# Side-chain variants of a minibinder against a bacterial HTH-like domain

The target is a bacterial HTH-like domain-containing protein, and the sequence used here may be a single domain of it.

Target sequence: MTVTDLGKILKDMYSRAPEGYRVAHIHLFGIKYASIILKNELNVNEIISVSGLNSSYSTEVNKGIKLSRYVKLKSQDNE

Starting minibinder, 71 residues: SSKEREARELLASILGYDPSSLENPDLEVYKEFLEIAKAIAEFPGLEPTEEKGYEKLIEVLEEAIAEMEAQ

Computed backbone of the complex, before any changes:
Amino acid sequence: MTVTDLGKILKDMYSRAPEGYRVAHIHLFGIKYASIILKNELNVNEIISVSGLNSSYSTEVNKGIKLSRYVKLKSQDNE
Amino acid sequence: SSKEREARELLASILGYDPSSLENPDLEVYKEFLEIAKAIAEFPGLEPTEEKGYEKLIEVLEEAIAEMEAQ
């Protein structure tokens, strides 16, 4: 899974977010893809650049990545 | 604990998605979670629903930490 793939996914999640949940979906993206991003040492700024979203959202993706240590999405495999 | 469940339910409401509970929560884990919640709550682009949800989440986490420190 590449930076390009992740940028497209991020844009899709953001664009499909229900009204009032757009920033929440940036955090969800960070939670959901944290292990892929960290394991492959992918650049969050590049992911944001590919997505076409405002560059300030890179900090929110990073907050989502940090949240992944403290929450797990039900659709993810158990450890 | 009931505070962990309340925090998880608040986060689910904020995210529109139901995250699982934390593994082996302790004082340090709650402190780190609180720190991240506060950082998110400071983001000026936060939607009103998210802002209200994170305000309540922060209160619950602060209560959990206070209870753990009192024991």

The site is largely helical. On the target, nonpolar Val23, Leu28 and Leu67 and aromatic Tyr57 and Tyr70 lie among charged residues such as Glu60, Lys63 and Arg69. Loops at Gly20–Tyr21 and Val71–Lys74 complete the surface.

All structures and binding outcomes here are computed predictions, not laboratory measurements. Each round makes one swap in the binder and compares it with the baseline, the best design up to that point.

## The second helix and its flanking loops

Round 1 changes phenylalanine 43 to methionine, and predicted affinity is far lower. In the loop after the binder's second helix, Phe43 rests against target Val23, Tyr57 and Glu60. The methionine variant cannot be placed reliably on the target, so its contacts are unknown. A flexible chain may be a poor substitute for a broad, rigid ring here. Phe43 stays.

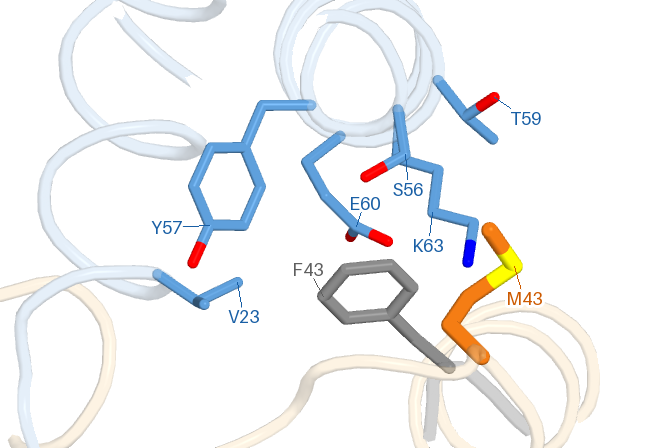
Phenylalanine 43 (gray) to methionine (orange), with target residues including Val23, Tyr57 and Glu60 in blue. Only one of the repeated predictions is pictured each time, with dashes for its possible hydrogen bonds; the text follows the consensus of the predictions, so the two can differ.

In round 2, leucine takes over a second-helix position: phenylalanine 33 to leucine gives a far better predicted binder. Phe33 lies against target Leu67, whereas Leu33 meets Tyr70. Elsewhere, binder Phe43 gains target Ser56, binder Tyr17 leaves target Leu28, and binder Glu32 loses its salt bridge to target Arg69 and hydrogen bond to Tyr70. Leucine may let the helix settle differently, although these contacts do not readily explain so large a gain. Leu33 enters the baseline.

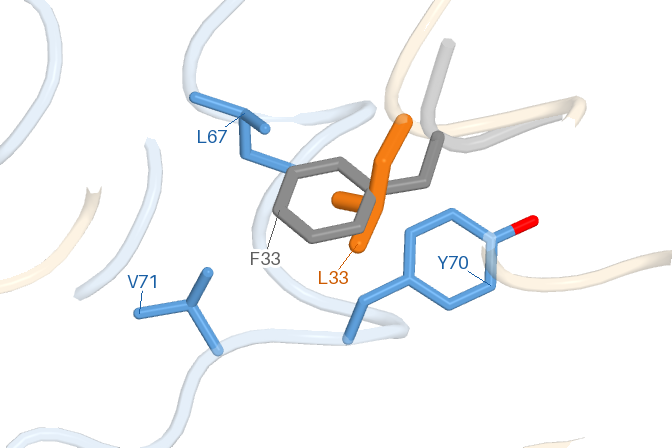
Phenylalanine 33 to leucine, beside target Leu67, Tyr70 and Val71.

Round 3 swaps tyrosine 17 to isoleucine, which is predicted to be advantageous. In the baseline, this residue in the loop after the first helix touches target Val71 and Leu73, and isoleucine keeps only Leu73. However, binder Ser21 gains a backbone-to-backbone hydrogen bond with target Lys72 and binder Leu22 reaches Val71, while binder Leu15 loses target Ala24. A compact nonpolar side chain plausibly lets the two loops lie closer together. Ile17 is carried forward.

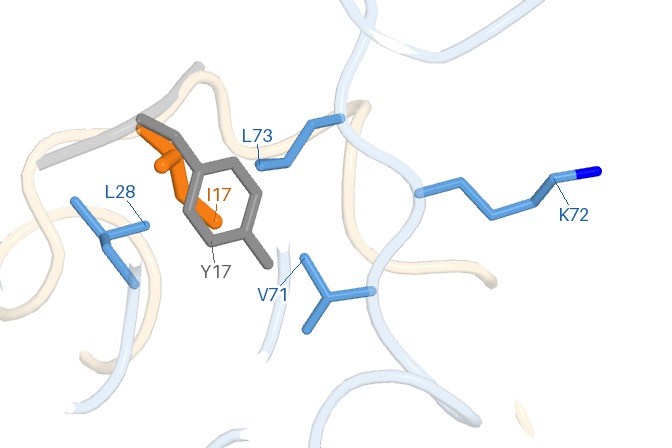
Tyrosine 17 to isoleucine, with target Leu28, Val71, Lys72 and Leu73.

## The target backbone near Arg22 and the surface around Tyr70

Glutamate 50 to lysine, in round 4, scores far below the baseline. From the binder's third helix, Glu50 sits against target Gly20, Tyr21 and Val23 and hydrogen-bonds to the backbone of Arg22, Val23 and Ala24. Backbone amides at the start of a helix are natural partners for a carboxylate, and lysine's positive amine cannot accept their hydrogen bonds. This probably accounts for the loss, though the variant yields no dependable model of the complex. Glu50 is retained.

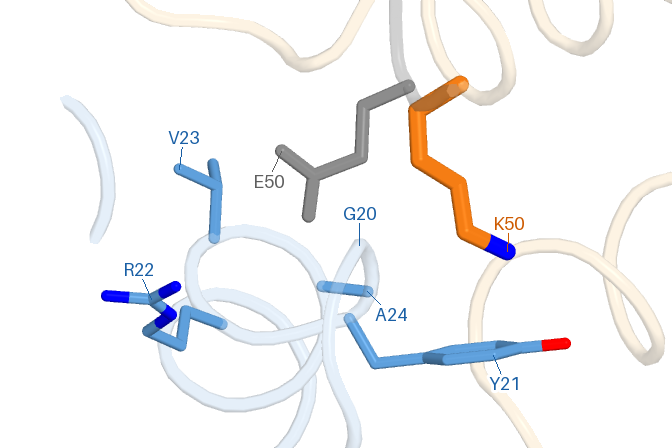
Glutamate 50 to lysine, next to target Gly20 through Ala24.

Round 5 takes valine 29 to glycine, and predicted affinity is higher. Val29, in the second helix, leans on target Tyr70, which glycine hardly reaches. Binder Pro25 now meets that ring, and binder Ile17 and Glu32 gain a contact with target Leu28 and a salt bridge with Arg69, respectively. Binder Ile36 loses Tyr70, and binder Glu47 loses a hydrogen bond to the target's Gly20 backbone. Removing the side chain may give Tyr70 room to nestle against the binder. Gly29 joins the baseline.

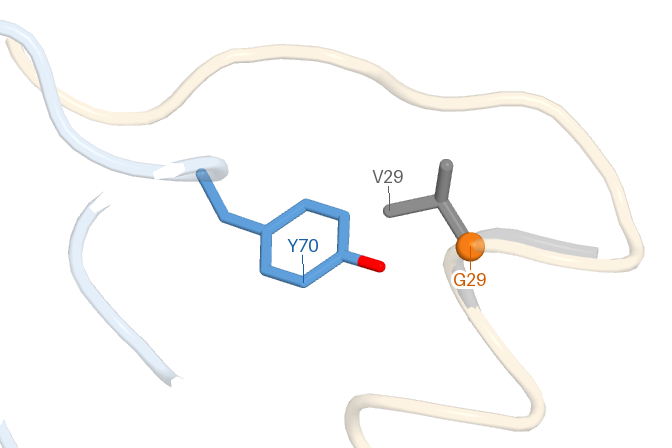
Valine 29 to glycine, facing target Tyr70.

In round 6, glutamate 47 to aspartate is predicted to be tolerated, with no clear gain. From the loop before the third helix, either acid touches target Gly20 and hydrogen-bonds to the backbone of Tyr21 and Arg22. Aspartate trades packing against Arg22 for a salt bridge with it. The shared backbone bonds may matter more than that exchange, and the baseline keeps Glu47.

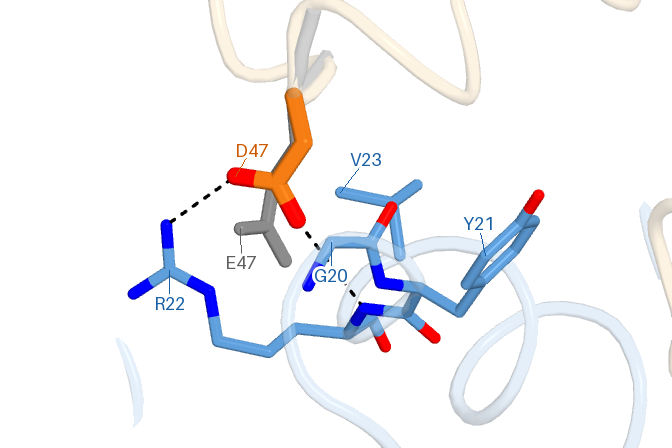
Glutamate 47 to aspartate, with target Gly20, Tyr21, Arg22 and Val23.

Round 7, leucine 22 to valine, leaves predicted affinity about the same. Leu22 extends from the binder's first loop to target Val71, while the shorter valine only grazes Tyr70. A new contact between binder Leu15 and target Leu28 may compensate, or the Val71 contact may simply contribute little. The swap is not adopted.

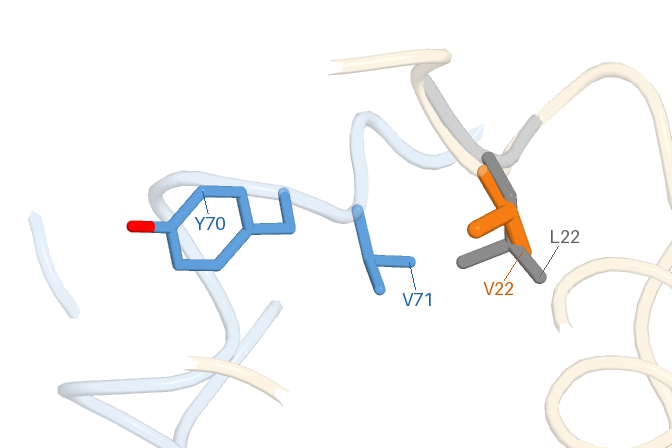
Leucine 22 to valine, near target Tyr70 and Val71.

## The target face from Ser56 to Lys74

Round 8 changes isoleucine 36 to tryptophan and produces a poorer predicted binder. Both side chains reach from the second helix to target Lys66 and Leu67, but with tryptophan, binder Ala39 no longer packs against target Lys63. The bulky indole finds no new partner and may push the next helical turn away from the target. Ile36 remains.

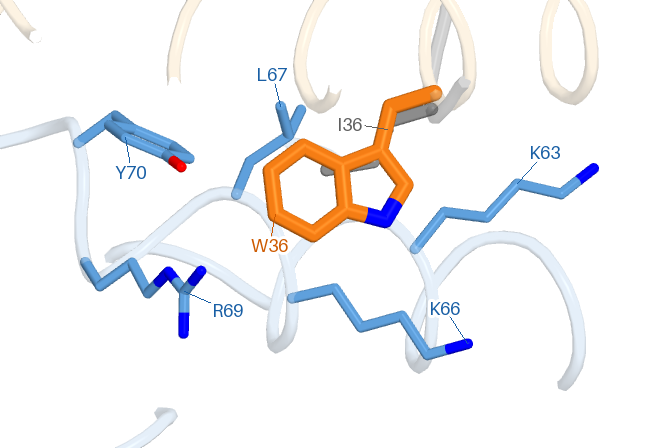
Isoleucine 36 to tryptophan, among target residues including Lys63, Lys66 and Leu67.

Glutamate 32 to aspartate scores level with the baseline in round 9. Glu32, also on the second helix, forms a salt bridge with target Arg69 and both touches and hydrogen-bonds to Tyr70. The shorter acid preserves the Tyr70 interactions but drops the bridge, suggesting that this charge pair adds little. Glu32 is kept.

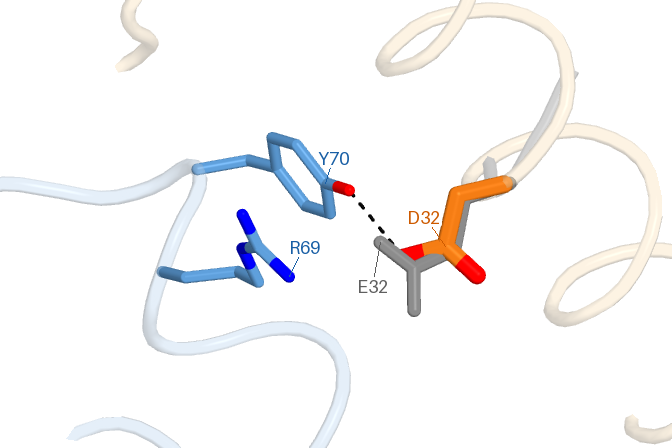
Glutamate 32 to aspartate, opposite target Arg69 and Tyr70.

Round 10 swaps phenylalanine 43 to tyrosine, with essentially no change in predicted affinity. Either ring lies against target Val23, Ser56, Tyr57 and Glu60, and tyrosine adds a hydrogen bond to Ser56. That bond may only repay the cost of taking a hydroxyl out of water. Together with the methionine result, this points to the aromatic ring as the useful feature. The baseline retains Phe43.

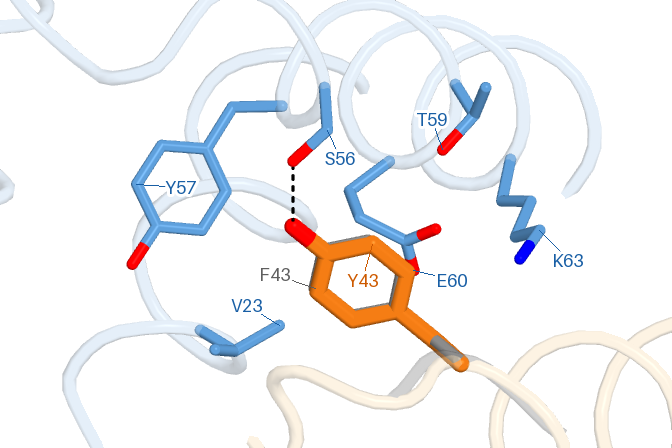
Phenylalanine 43 to tyrosine, with target residues including Val23, Ser56, Tyr57 and Glu60.

In round 11, serine 21 to aspartate is predicted to be neutral. This first-loop position keeps its main-chain hydrogen bond to the backbone of target Lys72, an interaction that needs no particular side chain. Aspartate also touches Lys72 and Leu73, without evident benefit, so Ser21 stays.

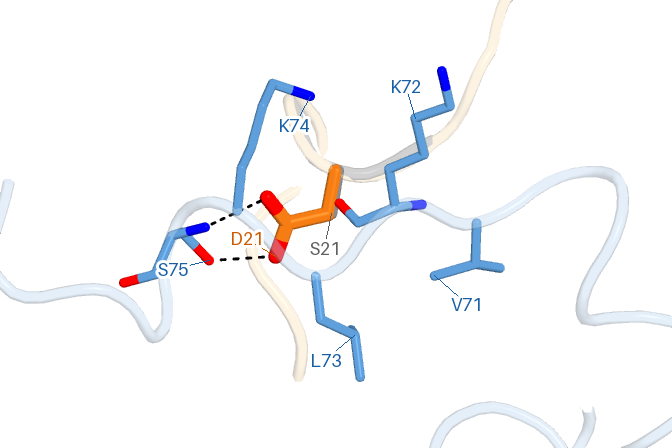
Serine 21 to aspartate, alongside target Val71 through Ser75.

Round 12 changes glutamate 32 to histidine, and the variant scores about even with the baseline. Like aspartate, histidine gives up the salt bridge to target Arg69 while still touching and hydrogen-bonding to Tyr70. A negative charge therefore appears unnecessary at this position. The baseline is unchanged.

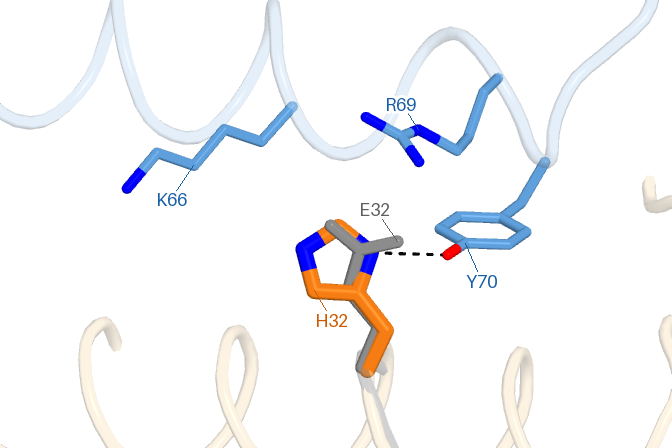
Glutamate 32 to histidine, with target Lys66, Arg69 and Tyr70.

Serine 21 to methionine, in round 13, gives a comparable predicted binder. The backbone pairing with target Lys72 survives, although binder Ile17 loses target Leu28 and Leu73, and binder Leu22 loses target Val71. The loop's side-chain packing seems to have some latitude while that main-chain bond holds. Ser21 is again kept.

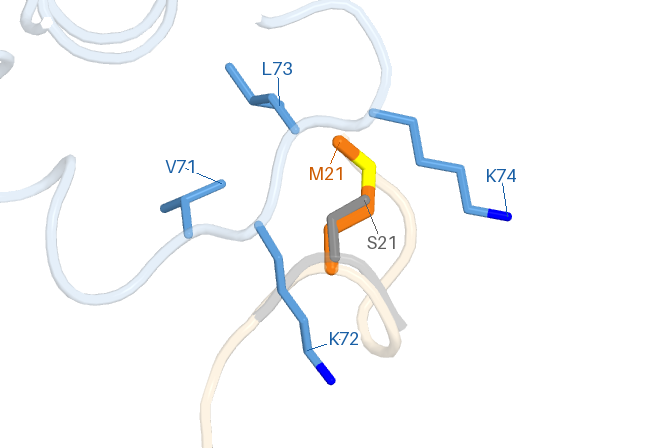
Serine 21 to methionine, beside target Val71, Lys72, Leu73 and Lys74.

Round 14 takes leucine 33 to tyrosine, which is predicted to be tolerated but no better. Tyrosine keeps leucine's contact with target Tyr70 and adds Leu67, while binder Glu23 stops packing against target Lys72. Since a large ring fits here, smaller size alone cannot explain leucine's earlier advantage over phenylalanine. The hydroxyl or the intervening swaps at binder positions 17 and 29 could matter, but no variant separates these possibilities. Leu33 remains.

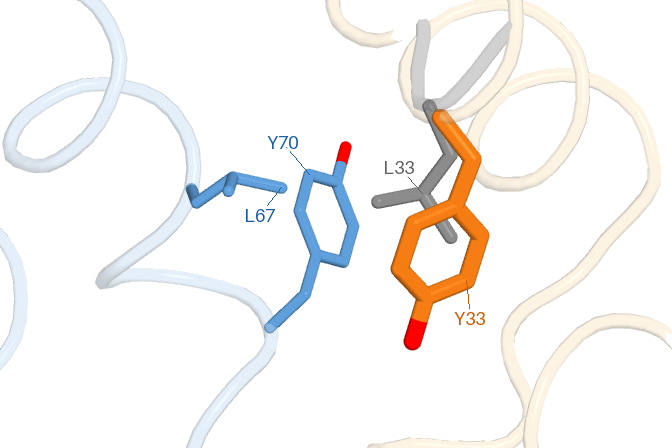
Leucine 33 to tyrosine, near target Leu67 and Tyr70.

## Around target Tyr21 and Tyr70

In round 15, threonine 49 to isoleucine makes little difference to predicted affinity. Thr49, in the third helix, touches target Tyr21 and hydrogen-bonds to the backbone of Gly20. Isoleucine, similarly branched but without a hydroxyl, keeps only the Tyr21 contact, so the hydrogen bond appears dispensable. Thr49 stays in the baseline.

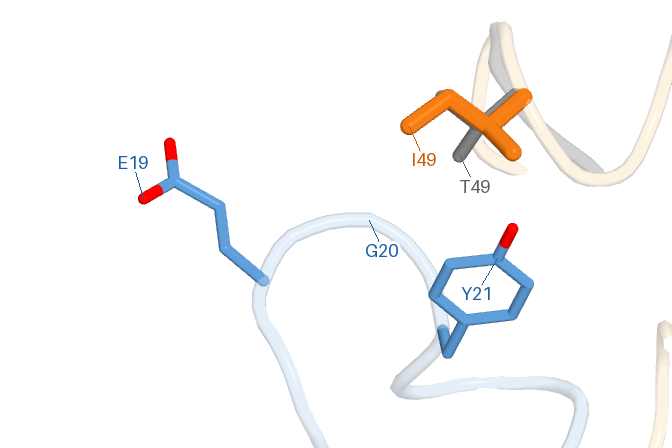
Threonine 49 to isoleucine, with target Glu19, Gly20 and Tyr21.

Round 16 swaps glycine 29 to phenylalanine and is predicted to be damaging. The new ring rests on target Tyr70, which glycine scarcely contacts, but binder Pro25 and Leu33 both lose that residue. Binder Ile17 also leaves target Leu28, while binder Ile14 gains target Tyr21. As with valine, bulk here seems to prevent a better fit around Tyr70. Gly29 is retained.

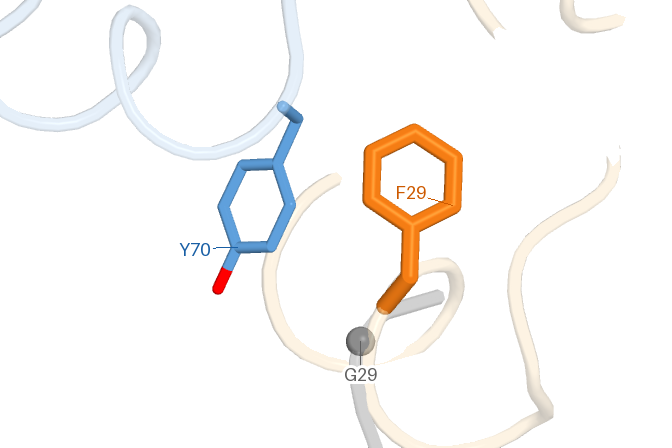
Glycine 29 to phenylalanine, facing target Tyr70.

## The interface as a whole

The best design of the series combines tyrosine 17 to isoleucine, valine 29 to glycine and phenylalanine 33 to leucine. It is a far better predicted binder than the start, and its interface is modelled with confidence.

Final sequence: SSKEREARELLASILGIDPSSLENPDLEGYKELLEIAKAIAEFPGLEPTEEKGYEKLIEVLEEAIAEMEAQ

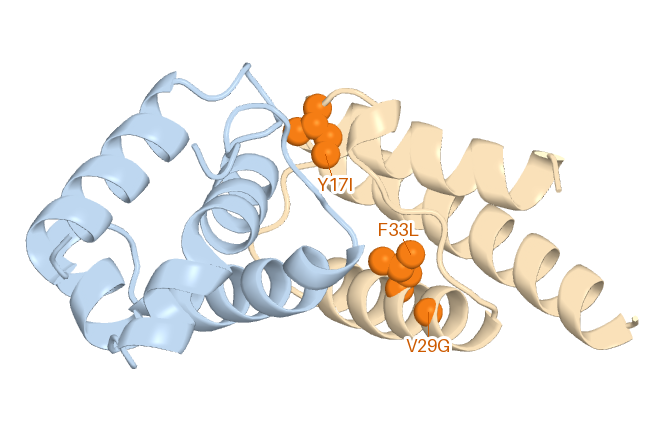
The whole final complex, with the target pale blue, the binder pale orange and side chains that differ from the start as orange spheres.

The predictions favor an aromatic ring, phenylalanine or tyrosine, at binder position 43 against target Val23, Tyr57 and Glu60, and glutamate at binder position 50 facing the target backbone from Arg22 to Ala24. Along the binder's second helix, they favor glycine at 29 to leave room for target Tyr70, leucine at 33 (or tyrosine, in the final background), and a moderately sized nonpolar residue such as isoleucine at 36. In the first loop, they prefer isoleucine to tyrosine at 17, accompanied by backbone pairing between binder position 21 and target Lys72.

Binder positions 21, 22, 32, 47 and 49 accept the alternatives tried, although every variant at 32 keeps a hydrogen bond to target Tyr70 and only acids are compared at 47. The predictions argue against methionine at 43, lysine at 50, tryptophan at 36, valine or phenylalanine at 29 and, at least in the starting background, phenylalanine at 33.